# Design review: a minibinder against Leptolyngbyaceae thioredoxin

The target is thioredoxin from Leptolyngbyaceae.

Target sequence: MQSAIDHKDFQQEVLQSAIPVVVHFWAPWCGLCRMIEPHLNSLAHEFGTGLKLVGINADDNLHLASNYQIRDLPTVLIFEQGKLLRRIDQLHRKEELPRLLKDALQPLAVES

Starting binder sequence: SRRRRRVERALREFLEYARRNGRDEEEARRIADAVLALFRENGIDPPEEAFERAVSQFPKSARVLFFMLYYNIKDALRQ

Predicted complex (target, then binder):
Amino acid sequence: MQSAIDHKDFQQEVLQSAIPVVVHFWAPWCGLCRMIEPHLNSLAHEFGTGLKLVGINADDNLHLASNYQIRDLPTVLIFEQGKLLRRIDQLHRKEELPRLLKDALQPLAVES
Amino acid sequence: SRRRRRVERALREFLEYARRNGRDEEEARRIADAVLALFRENGIDPPEEAFERAVSQFPKSARVLFFMLYYNIKDALRQ
């Protein structure tokens, strides 16, 4: 389940998380953002308690969007132990996402 | 010039991006004009106050679009 959070929650929920965090920057007007949401939710469900999925409404969180220099939407960031490991952006079609996520998360899945 | 062509490409890509996401064409044009004015008036590193003043002219639903174009133009100017 994707959670919406603000800047104070970002520190606690993402940067201080003991498990990997997938951060989804989205906006209500972004059609592709909506199309990839089921893939992200399915991935989080597959990992159970081994992965946290966080949604950030970029229109509501301009400061966070600025800090991570969001250049288009959707943008997916993957954090591990407070460090940004991977950035997935410039998606043109929802079909691009599953492979990119698998490639980015495969090393983390082995750690269980 | 190479710089001008890079800026023009960033603008074209932004306008197409906004169109694909169903945004009003005149809204996207107003955003583009405001971002270009911001750099014209302040150089490549506009102070935070100037940026905030410019972006605050737009409704919340348009501010991340402003922000995205700002960074794409800034990159084009730096190259």
């Amino acid at each position: 389940m994707q959670s919406a959070i603000d800047h104070k929650d970002f520190q606690q929920e993402v940067l201080q998380s003991a498990i990997p965090v997938v951060v989804h920057f989205w906006a209500p007007w972004c059609g592709l953002c909506r199309m990839i949401e089921p893939h992200l939710n399915s991935l989080a469900h597959e990992f159970g308690t081994g992965l946290k999925l966080v949604g950030i409404n970029a229109d509501d969180n301009l400061h966070l969007a600025s800090n991570y220099q969001i250049r288009d939407l959707p943008t997916v960031l993957i954090f591990e132990q407070g460090k940004l490991l991977r950035r997935i952006d410039q998606l043109h079609r929802k079909e691009e996402l599953p492979r990119l996520l698998k490639d980015a998360l495969q090393p983390l899945a082995v750690e269980s | 010039s190479r710089r001008r062509r890079r800026v023009e490409r960033a603008l074209r890509e932004f306008l197409e991006y906004a169109r694909r996401n169903g945004r009003d064409e005149e809204e996207a044009r107003r955003i583009a004009d405001a971002v270009l004015a911001l750099f014209r008036e302040n150089g490549i590193d506009p102070p935070e106050e100037a940026f905030e003043r410019a972006v605050s002219q737009f409704p919340k639903s348009a501010r991340v679009l402003f922000f995205m174009l700002y960074y794409n133009i800034k990159d084009a100017l730096r190259q």

All structures and binding outcomes here come from computation, and none from experiment.

## Around the target's Ile70, Arg71 and Asp72

Round 1 makes the mutation Met68Tyr in the starting design. Met68, on the binder's fourth helix, lies against the target's Ile70, Arg71 and Asp72. The mutation is predicted to be strongly deleterious. No reliable bound arrangement emerges, possibly because a rigid aromatic ring cannot follow a surface that flexible methionine adapts to.

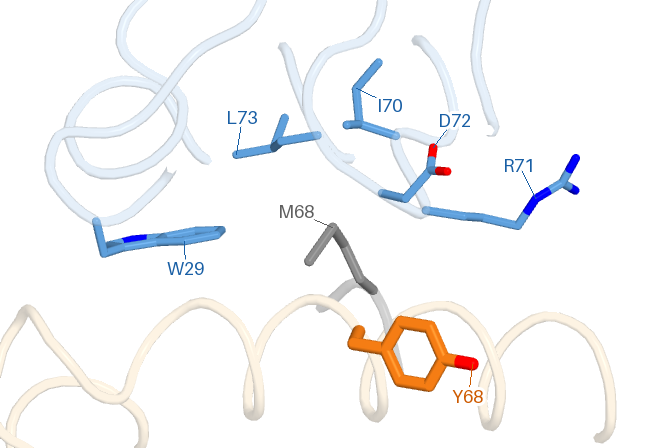
Met68Tyr near the target's Trp29, Ile70, Arg71, Asp72 and Leu73, with the old side chain in gray, the new one in orange and target residues in blue. Only one of the repeated predictions is pictured each time, with dashes for its possible hydrogen bonds; the text goes by what most predictions agree on, which may be fewer bonds.

Round 2 tries Met68Gly, removing the side chain that rests on those same target residues. The effect is predicted to be neutral, and the starting design remains the running best. Glycine only grazes the target's Ile70 and Arg71, while the binder's Asn72 gains a hydrogen bond to Arg71 that may offset the lost packing. The site appears to tolerate a gap better than a bulky ring.

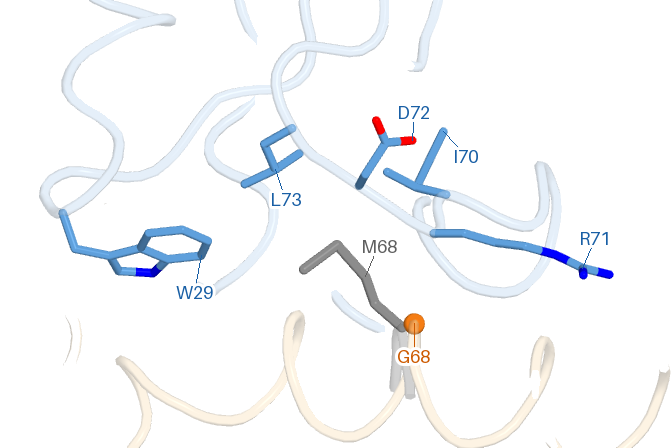
Met68Gly with the target's Trp29, Ile70, Arg71, Asp72 and Leu73.

Round 3 introduces Phe51Glu on the binder's third helix, where the phenylalanine has no lasting contact with the target. Computed binding goes up, and this variant becomes the running best. The glutamate has no consistent partner either, and the binder's Phe67 stops packing on the target's Ser66, so the contacts do not explain the gain.

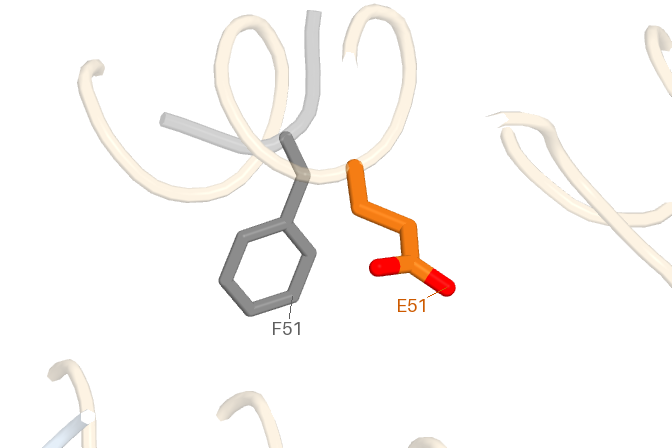
Phe51Glu, with no target residue near enough to draw.

In round 4 the mutation is Asn72Thr. The binder's Asn72, on the fourth helix, packs against the target's Arg71 and hydrogen-bonds to its backbone. The change is predicted to diminish binding and is dropped. Threonine scarcely reaches Arg71, probably because its hydroxyl sits closer to the helix than the asparagine amide does.

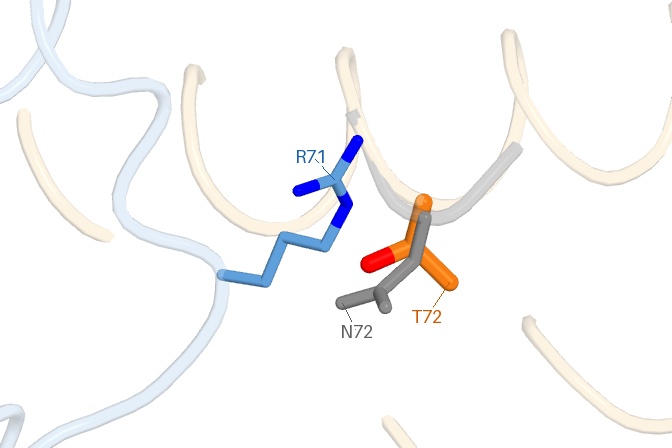
Asn72Thr beside the target's Arg71.

Round 5 repeats Met68Tyr, now with Glu51 in the binder and the methionine still packed on the target's Ile70, Arg71 and Asp72. Computed binding goes down sharply. Again the complex cannot be placed with confidence, which supports the idea that tyrosine fits poorly here.

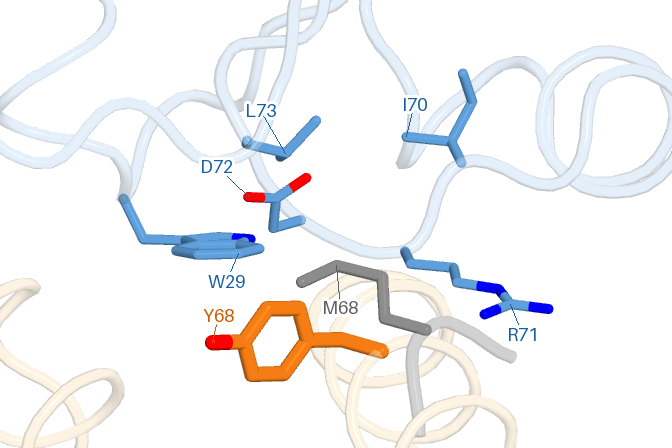
Met68Tyr with the target's Trp29, Ile70, Arg71, Asp72 and Leu73.

## The target's Ala58 to Ser66 stretch and the binder's outer surface

Round 6 tests Val64Ala on the binder's fourth helix, where valine packs on the target's Ala58. The mutation is predicted to be beneficial and joins Glu51 in the running best. Alanine touches both Ala58 and Asp59 of the target and forms a backbone hydrogen bond to Asp59. Contacts seen in the starting design also return: the binder's Lys60 packs on Asp59, and the binder's Ser61 makes a backbone hydrogen bond to the target's Trp29. The smaller side chain likely lets the helix settle closer.

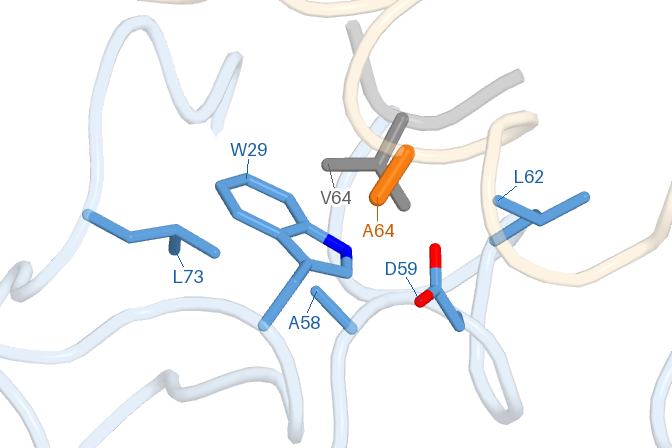
Val64Ala among the target's Trp29, Ala58, Asp59, Leu62 and Leu73.

Round 7 makes Tyr71Asn, further along the same helix. The binder's tyrosine packs on the target's Ser66 and hydrogen-bonds to it. Computed binding goes down, so tyrosine stays. Asparagine turns instead to the target's Gln69 and hydrogen-bonds to the backbone of Ile70, while the binder's Lys60 loses its packing on the target's Asp59. In this design, the new contacts apparently do not make up for those given away.

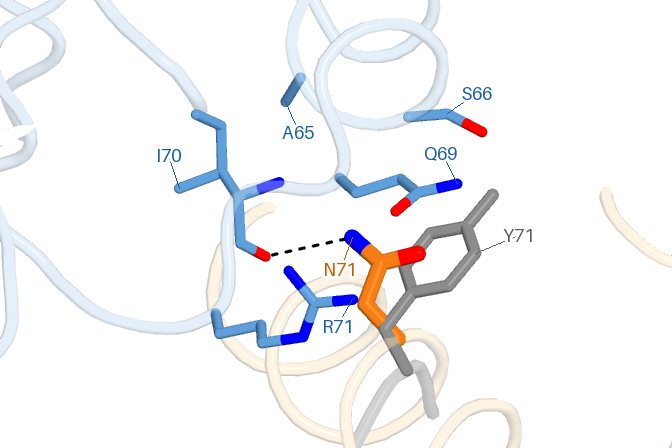
Tyr71Asn with the target's Ala65, Ser66, Gln69, Ile70 and Arg71.

Round 8 brings Ser56Lys to the binder's third helix, at a serine with no regular target partner. The predicted effect is neutral, and the mutation is not kept. Lysine likewise stays clear of the target. Elsewhere, the binder's Glu51 picks up packing on the target's Leu62 and the binder's Phe67 on Ser66, with no net computed benefit.

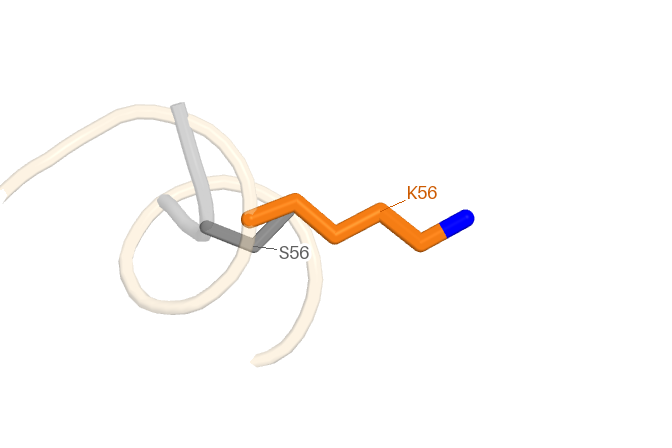
Ser56Lys, with no target residue within drawing range.

Round 9 shortens an acidic side chain on the binder's second helix with Glu26Asp. The glutamate makes no persistent target contact. Computed binding is essentially unchanged, and the running best stands. Aspartate keeps the charge and also stays off the interface, so there is presumably little for the target to sense.

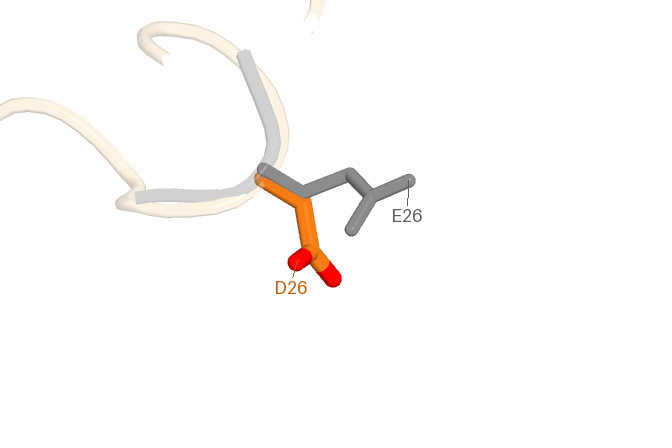
Glu26Asp, shown without target residues because none is close.

Round 10 tries Ala62Arg on the fourth helix, where the binder's alanine just brushes the target's Asp59. This is predicted to diminish binding greatly, and no dependable complex is obtained. An arginine near an aspartate might suggest a salt bridge, but so large a side chain may disturb the binder's own packing or its approach to the target.

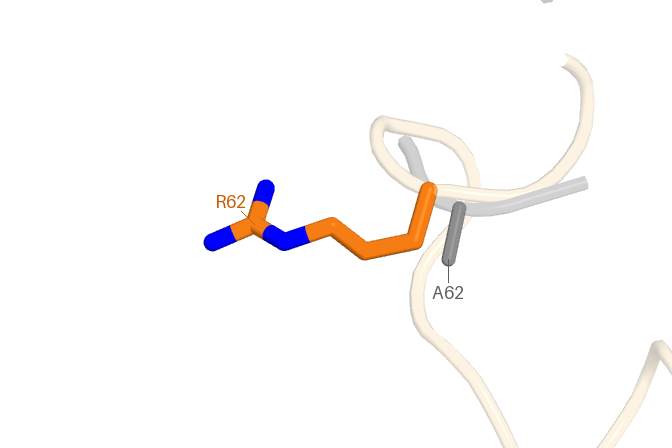
Ala62Arg, with no target residue close enough to be drawn.

Round 11 combines Asn21Val/Ser61Tyr/Arg63His/Tyr71Thr. The binder's Asn21, on the first helix, packs on the target's Trp29, and Ser61 makes a backbone hydrogen bond to that tryptophan. The binder's Arg63 rests on the target's Leu62, and Tyr71 packs on and hydrogen-bonds to Ser66. The set is predicted to be highly deleterious. The binding mode becomes uncertain, and with changes across the interface, no single mutation can be blamed.

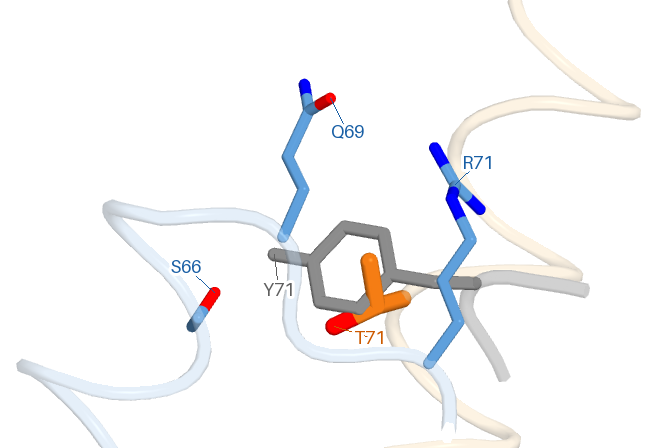
Tyr71Thr with the target's Ser66, Gln69 and Arg71.

Round 12 reverses a charge with Arg63Glu, at the binder arginine that packs on the target's Leu62. Computed binding goes down steeply, and no trustworthy placement remains. Glutamate offers a shorter chain to lay against the leucine and brings negative charge near the target's Asp59 and Asp60. Either could account for the loss.

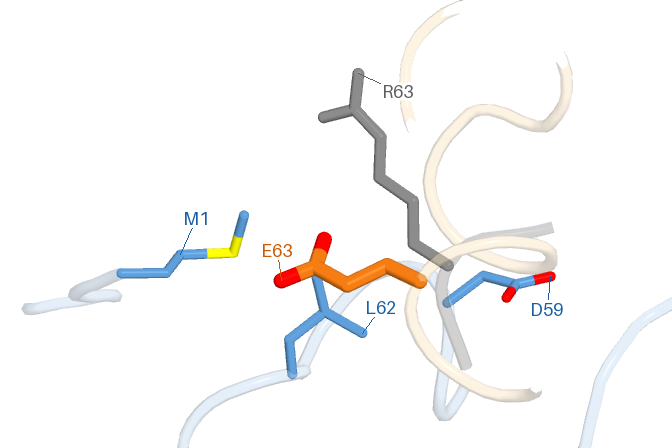
Arg63Glu, laid onto the earlier design's pose, with the target's Met1, Asp59 and Leu62.

Round 13 applies Glu48Leu/Arg63Gln/Ala64Arg/Tyr71His. The binder's Glu48, on the third helix, has no stable target contact, while Arg63 packs on the target's Leu62. The binder's Ala64 sits against the target's Ala58 and Asp59, with a backbone hydrogen bond to the latter, and Tyr71 engages Ser66. The combination is predicted to diminish binding severely, leaving no well-defined complex. Crowding at position 64 and the loss of Arg63 are both plausible causes, but this round cannot separate them from the other mutations.

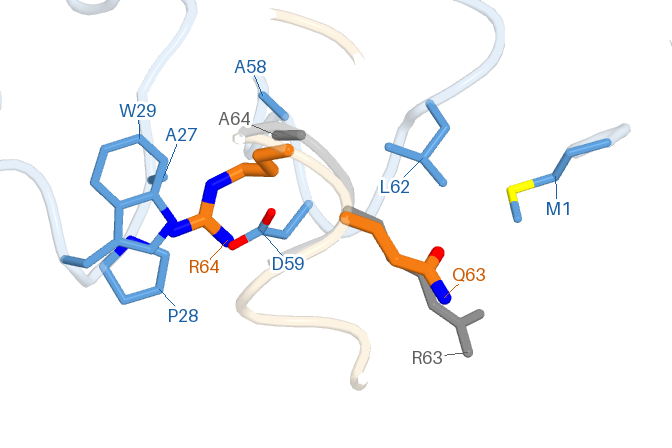
Ala64Arg and Arg63Gln, laid onto the earlier design's pose, with the target's Met1, Ala27, Pro28, Trp29, Ala58, Asp59 and Leu62.

Round 14 tests Glu52Ala on the binder's third helix, where the glutamate holds no steady contact with the target. The mutation is predicted to be neutral and is not carried forward. Alanine makes no contact either, suggesting that this side chain matters little in the current arrangement.

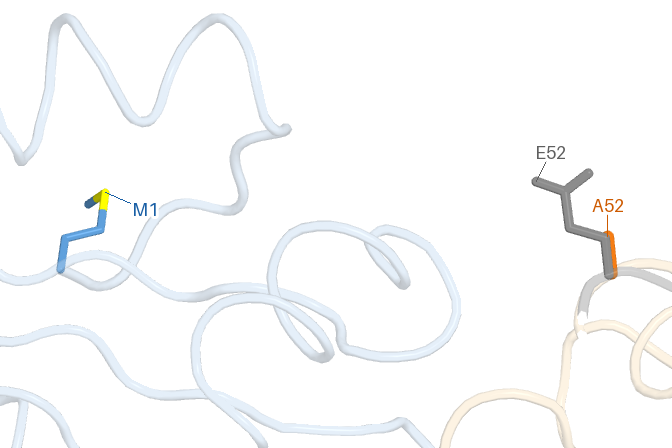
Glu52Ala with the target's Met1.

## The target's Trp29 and the patch around Ser66

Round 15 makes Arg23Met in the loop after the binder's first helix, where arginine packs on the target's Trp29. The prediction is strongly deleterious. Methionine still touches the tryptophan, but the binder's Lys60 no longer packs on the target's Asp59. A positively charged guanidinium group can interact favorably with an indole ring, and neutral methionine may keep the contact while losing that attraction.

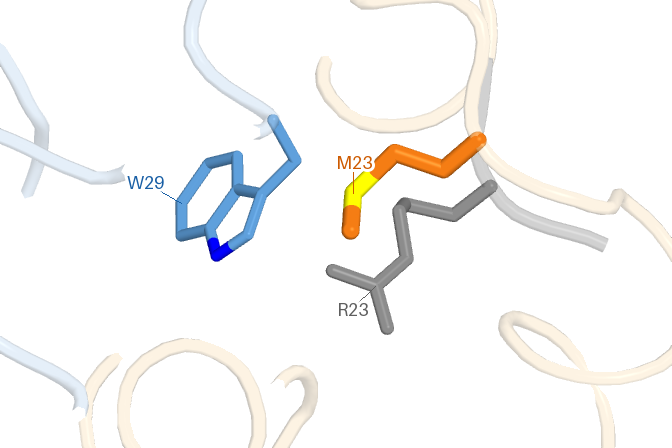
Arg23Met against the target's Trp29.

Round 16 combines Arg9Glu/Leu15Phe/Glu49Ala/Tyr71Asn. The binder's Arg9 and Leu15, on the first helix, and Glu49, on the third, have no lasting target contacts, whereas Tyr71 packs on and hydrogen-bonds to the target's Ser66. Computed binding goes down, and the set is discarded. The new residues at 9, 15 and 49 stay off the interface. Asn71 again meets the target's Gln69 and Ile70 backbone, and the binder's Asn21 gains a hydrogen bond to the backbone of the target's Gly31. The result resembles round 7, so Tyr71Asn could be enough to explain it.

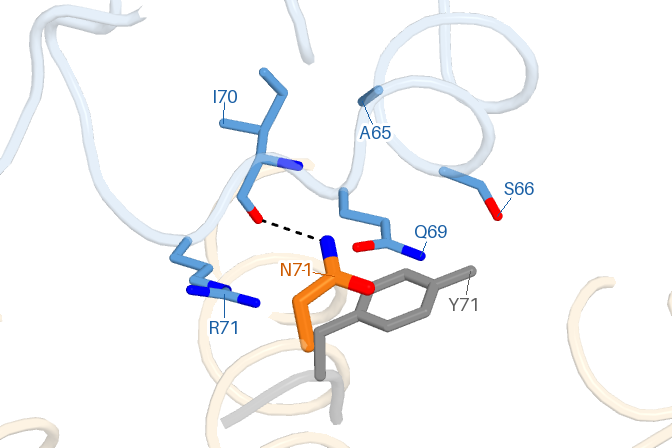
Tyr71Asn near the target's Ala65, Ser66, Gln69, Ile70 and Arg71.

Round 17 introduces Phe67Val on the binder's fourth helix, where the ring packs on the target's Leu62. It is predicted to boost binding greatly and enters the running best alongside Glu51 and Ala64. Valine packs on the target's Ala65, and the binder's Val55 now reaches Leu62. The binder's Lys60 loses its packing on the target's Asp59, and Tyr71 loses a hydrogen bond to Ser66, although it has one to that residue's backbone. Removing the ring probably lets the third helix move in. Consistent with this, the binder's Glu51 and Glu52 now hydrogen-bond to the target's Ser66 and His63, respectively.

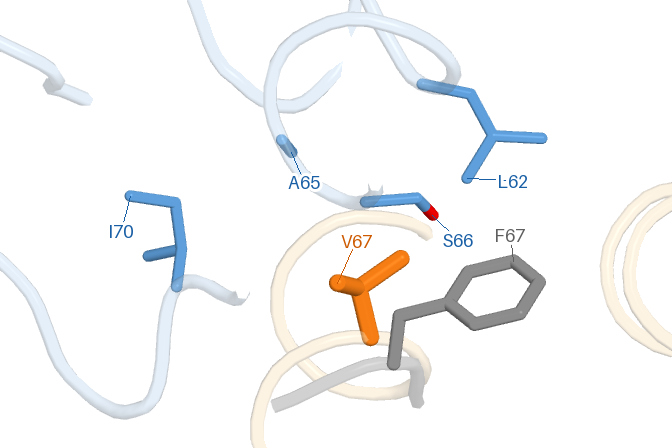
Phe67Val with the target's Leu62, Ala65, Ser66 and Ile70.

Round 18 tries Asn21Lys/Glu51Tyr/Glu52Val/Ala64Val. Beforehand, the binder's Asn21 packs on the target's Trp29, Glu51 and Glu52 bond to Ser66 and His63, and Ala64 lies on Ala58 and Asp59 with its backbone hydrogen bond. Computed binding goes down by a wide margin. Lys21 keeps the tryptophan contact and Tyr51 both bonds to and packs on Ser66, but Val52 lets go of His63. Val64 touches the target's Trp29, Ala58 and Leu73 while losing Asp59. The binder's Ser61 also loses its hydrogen bond to Trp29, and Met68 its packing on Leu73. This looks like a reversal of round 6, with valine propping the helix away, though the other mutations may contribute.

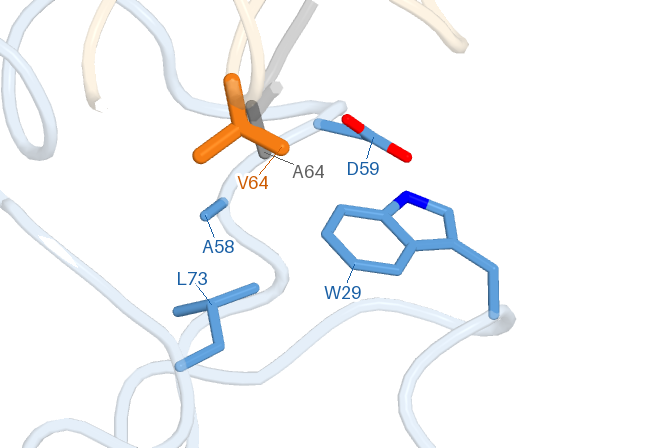
Ala64Val among the target's Trp29, Ala58, Asp59 and Leu73.

Round 19 applies Pro46Ala/Val55Ala/Ser56Lys/Tyr71Asn. The binder's Pro46, in a loop, and Ser56 have no consistent target contact, and Val55 packs on the target's Leu62. The binder's Tyr71 lies against the target's Ser66, Gln69 and Arg71 and hydrogen-bonds to the Ser66 backbone. The set is predicted to be beneficial and becomes the running best. Ala46 and Lys56 stay off the target, Ala55 only skims Leu62, and Asn71 again packs on Gln69 and bonds to the Ile70 backbone. The binder's Glu51 gains packing on the target's Leu62 and His63, and the binder's Tyr17 on Asp72. Smaller side chains may allow a closer fit, but no mutation can be credited alone. Since Tyr71Asn is predicted to be deleterious in round 7, its effect may depend on neighbors such as Val67.

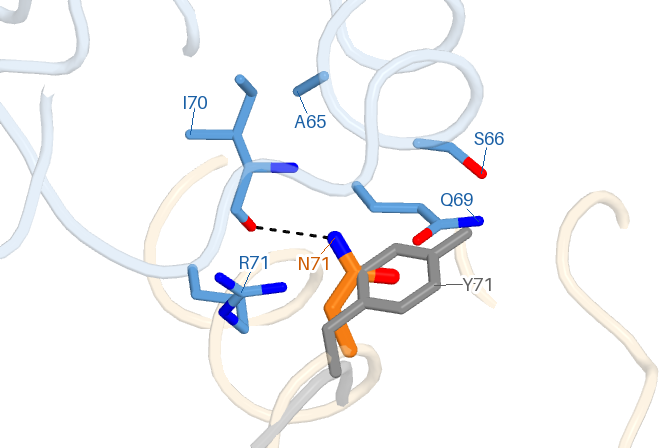
Tyr71Asn alongside the target's Ala65, Ser66, Gln69, Ile70 and Arg71.

## The interface as a whole

The best design overall comes from round 19 and carries Pro46Ala/Phe51Glu/Val55Ala/Ser56Lys/Val64Ala/Phe67Val/Tyr71Asn. Its interface is modelled with confidence, and its predicted binding is far better than that of the starting design.

Final binder sequence: SRRRRRVERALREFLEYARRNGRDEEEARRIADAVLALFRENGIDAPEEAEERAAKQFPKSARALFVMLYNNIKDALRQ

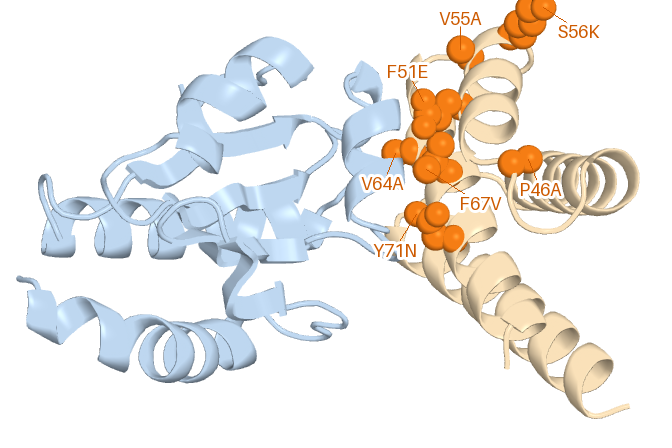
The whole final complex, with the target in pale blue, the binder in pale orange and the side chains that differ from the start as orange spheres.

At the target's Trp29, the predictions favor a surrounding cluster formed by the binder's Tyr17, Asn21, Arg23, Leu65 and Met68, with a backbone hydrogen bond from Ser61. Arginine is strongly preferred to methionine at position 23. Tyr17 also bonds to the backbone of the target's Leu73, although no round tests it.

Along the target's helical stretch from Ala58 to Ser66, the predictions favor compact binder side chains: alanine at 62 and 64, and valine at 67. They also favor keeping Arg63 on the target's Leu62, next to the salt bridge between the binder's Lys60 and the target's Asp60. Glutamate suits binder position 51, where it ends up hydrogen-bonded to the target's Ser66.

At the target's loop from Gln69 to Leu73, the favored design uses polar side chains that reach the backbone. The binder's Asn72 bonds to the target's Arg71, which also forms a salt bridge with the binder's Asp75. Binder position 71 prefers tyrosine to asparagine while Phe67 is present, and asparagine succeeds only in the round 19 combination. Position 68 accepts methionine or glycine.

The predictions argue against tyrosine at binder position 68, arginine at 62, glutamate at 63, threonine at 72, methionine at 23 and added bulk at 64 or 67. Lone mutations at 26, 52 and 56 offer no computed gain. Overall, they favor a closely seated fourth helix, with small side chains where it meets the target and its polar anchors intact.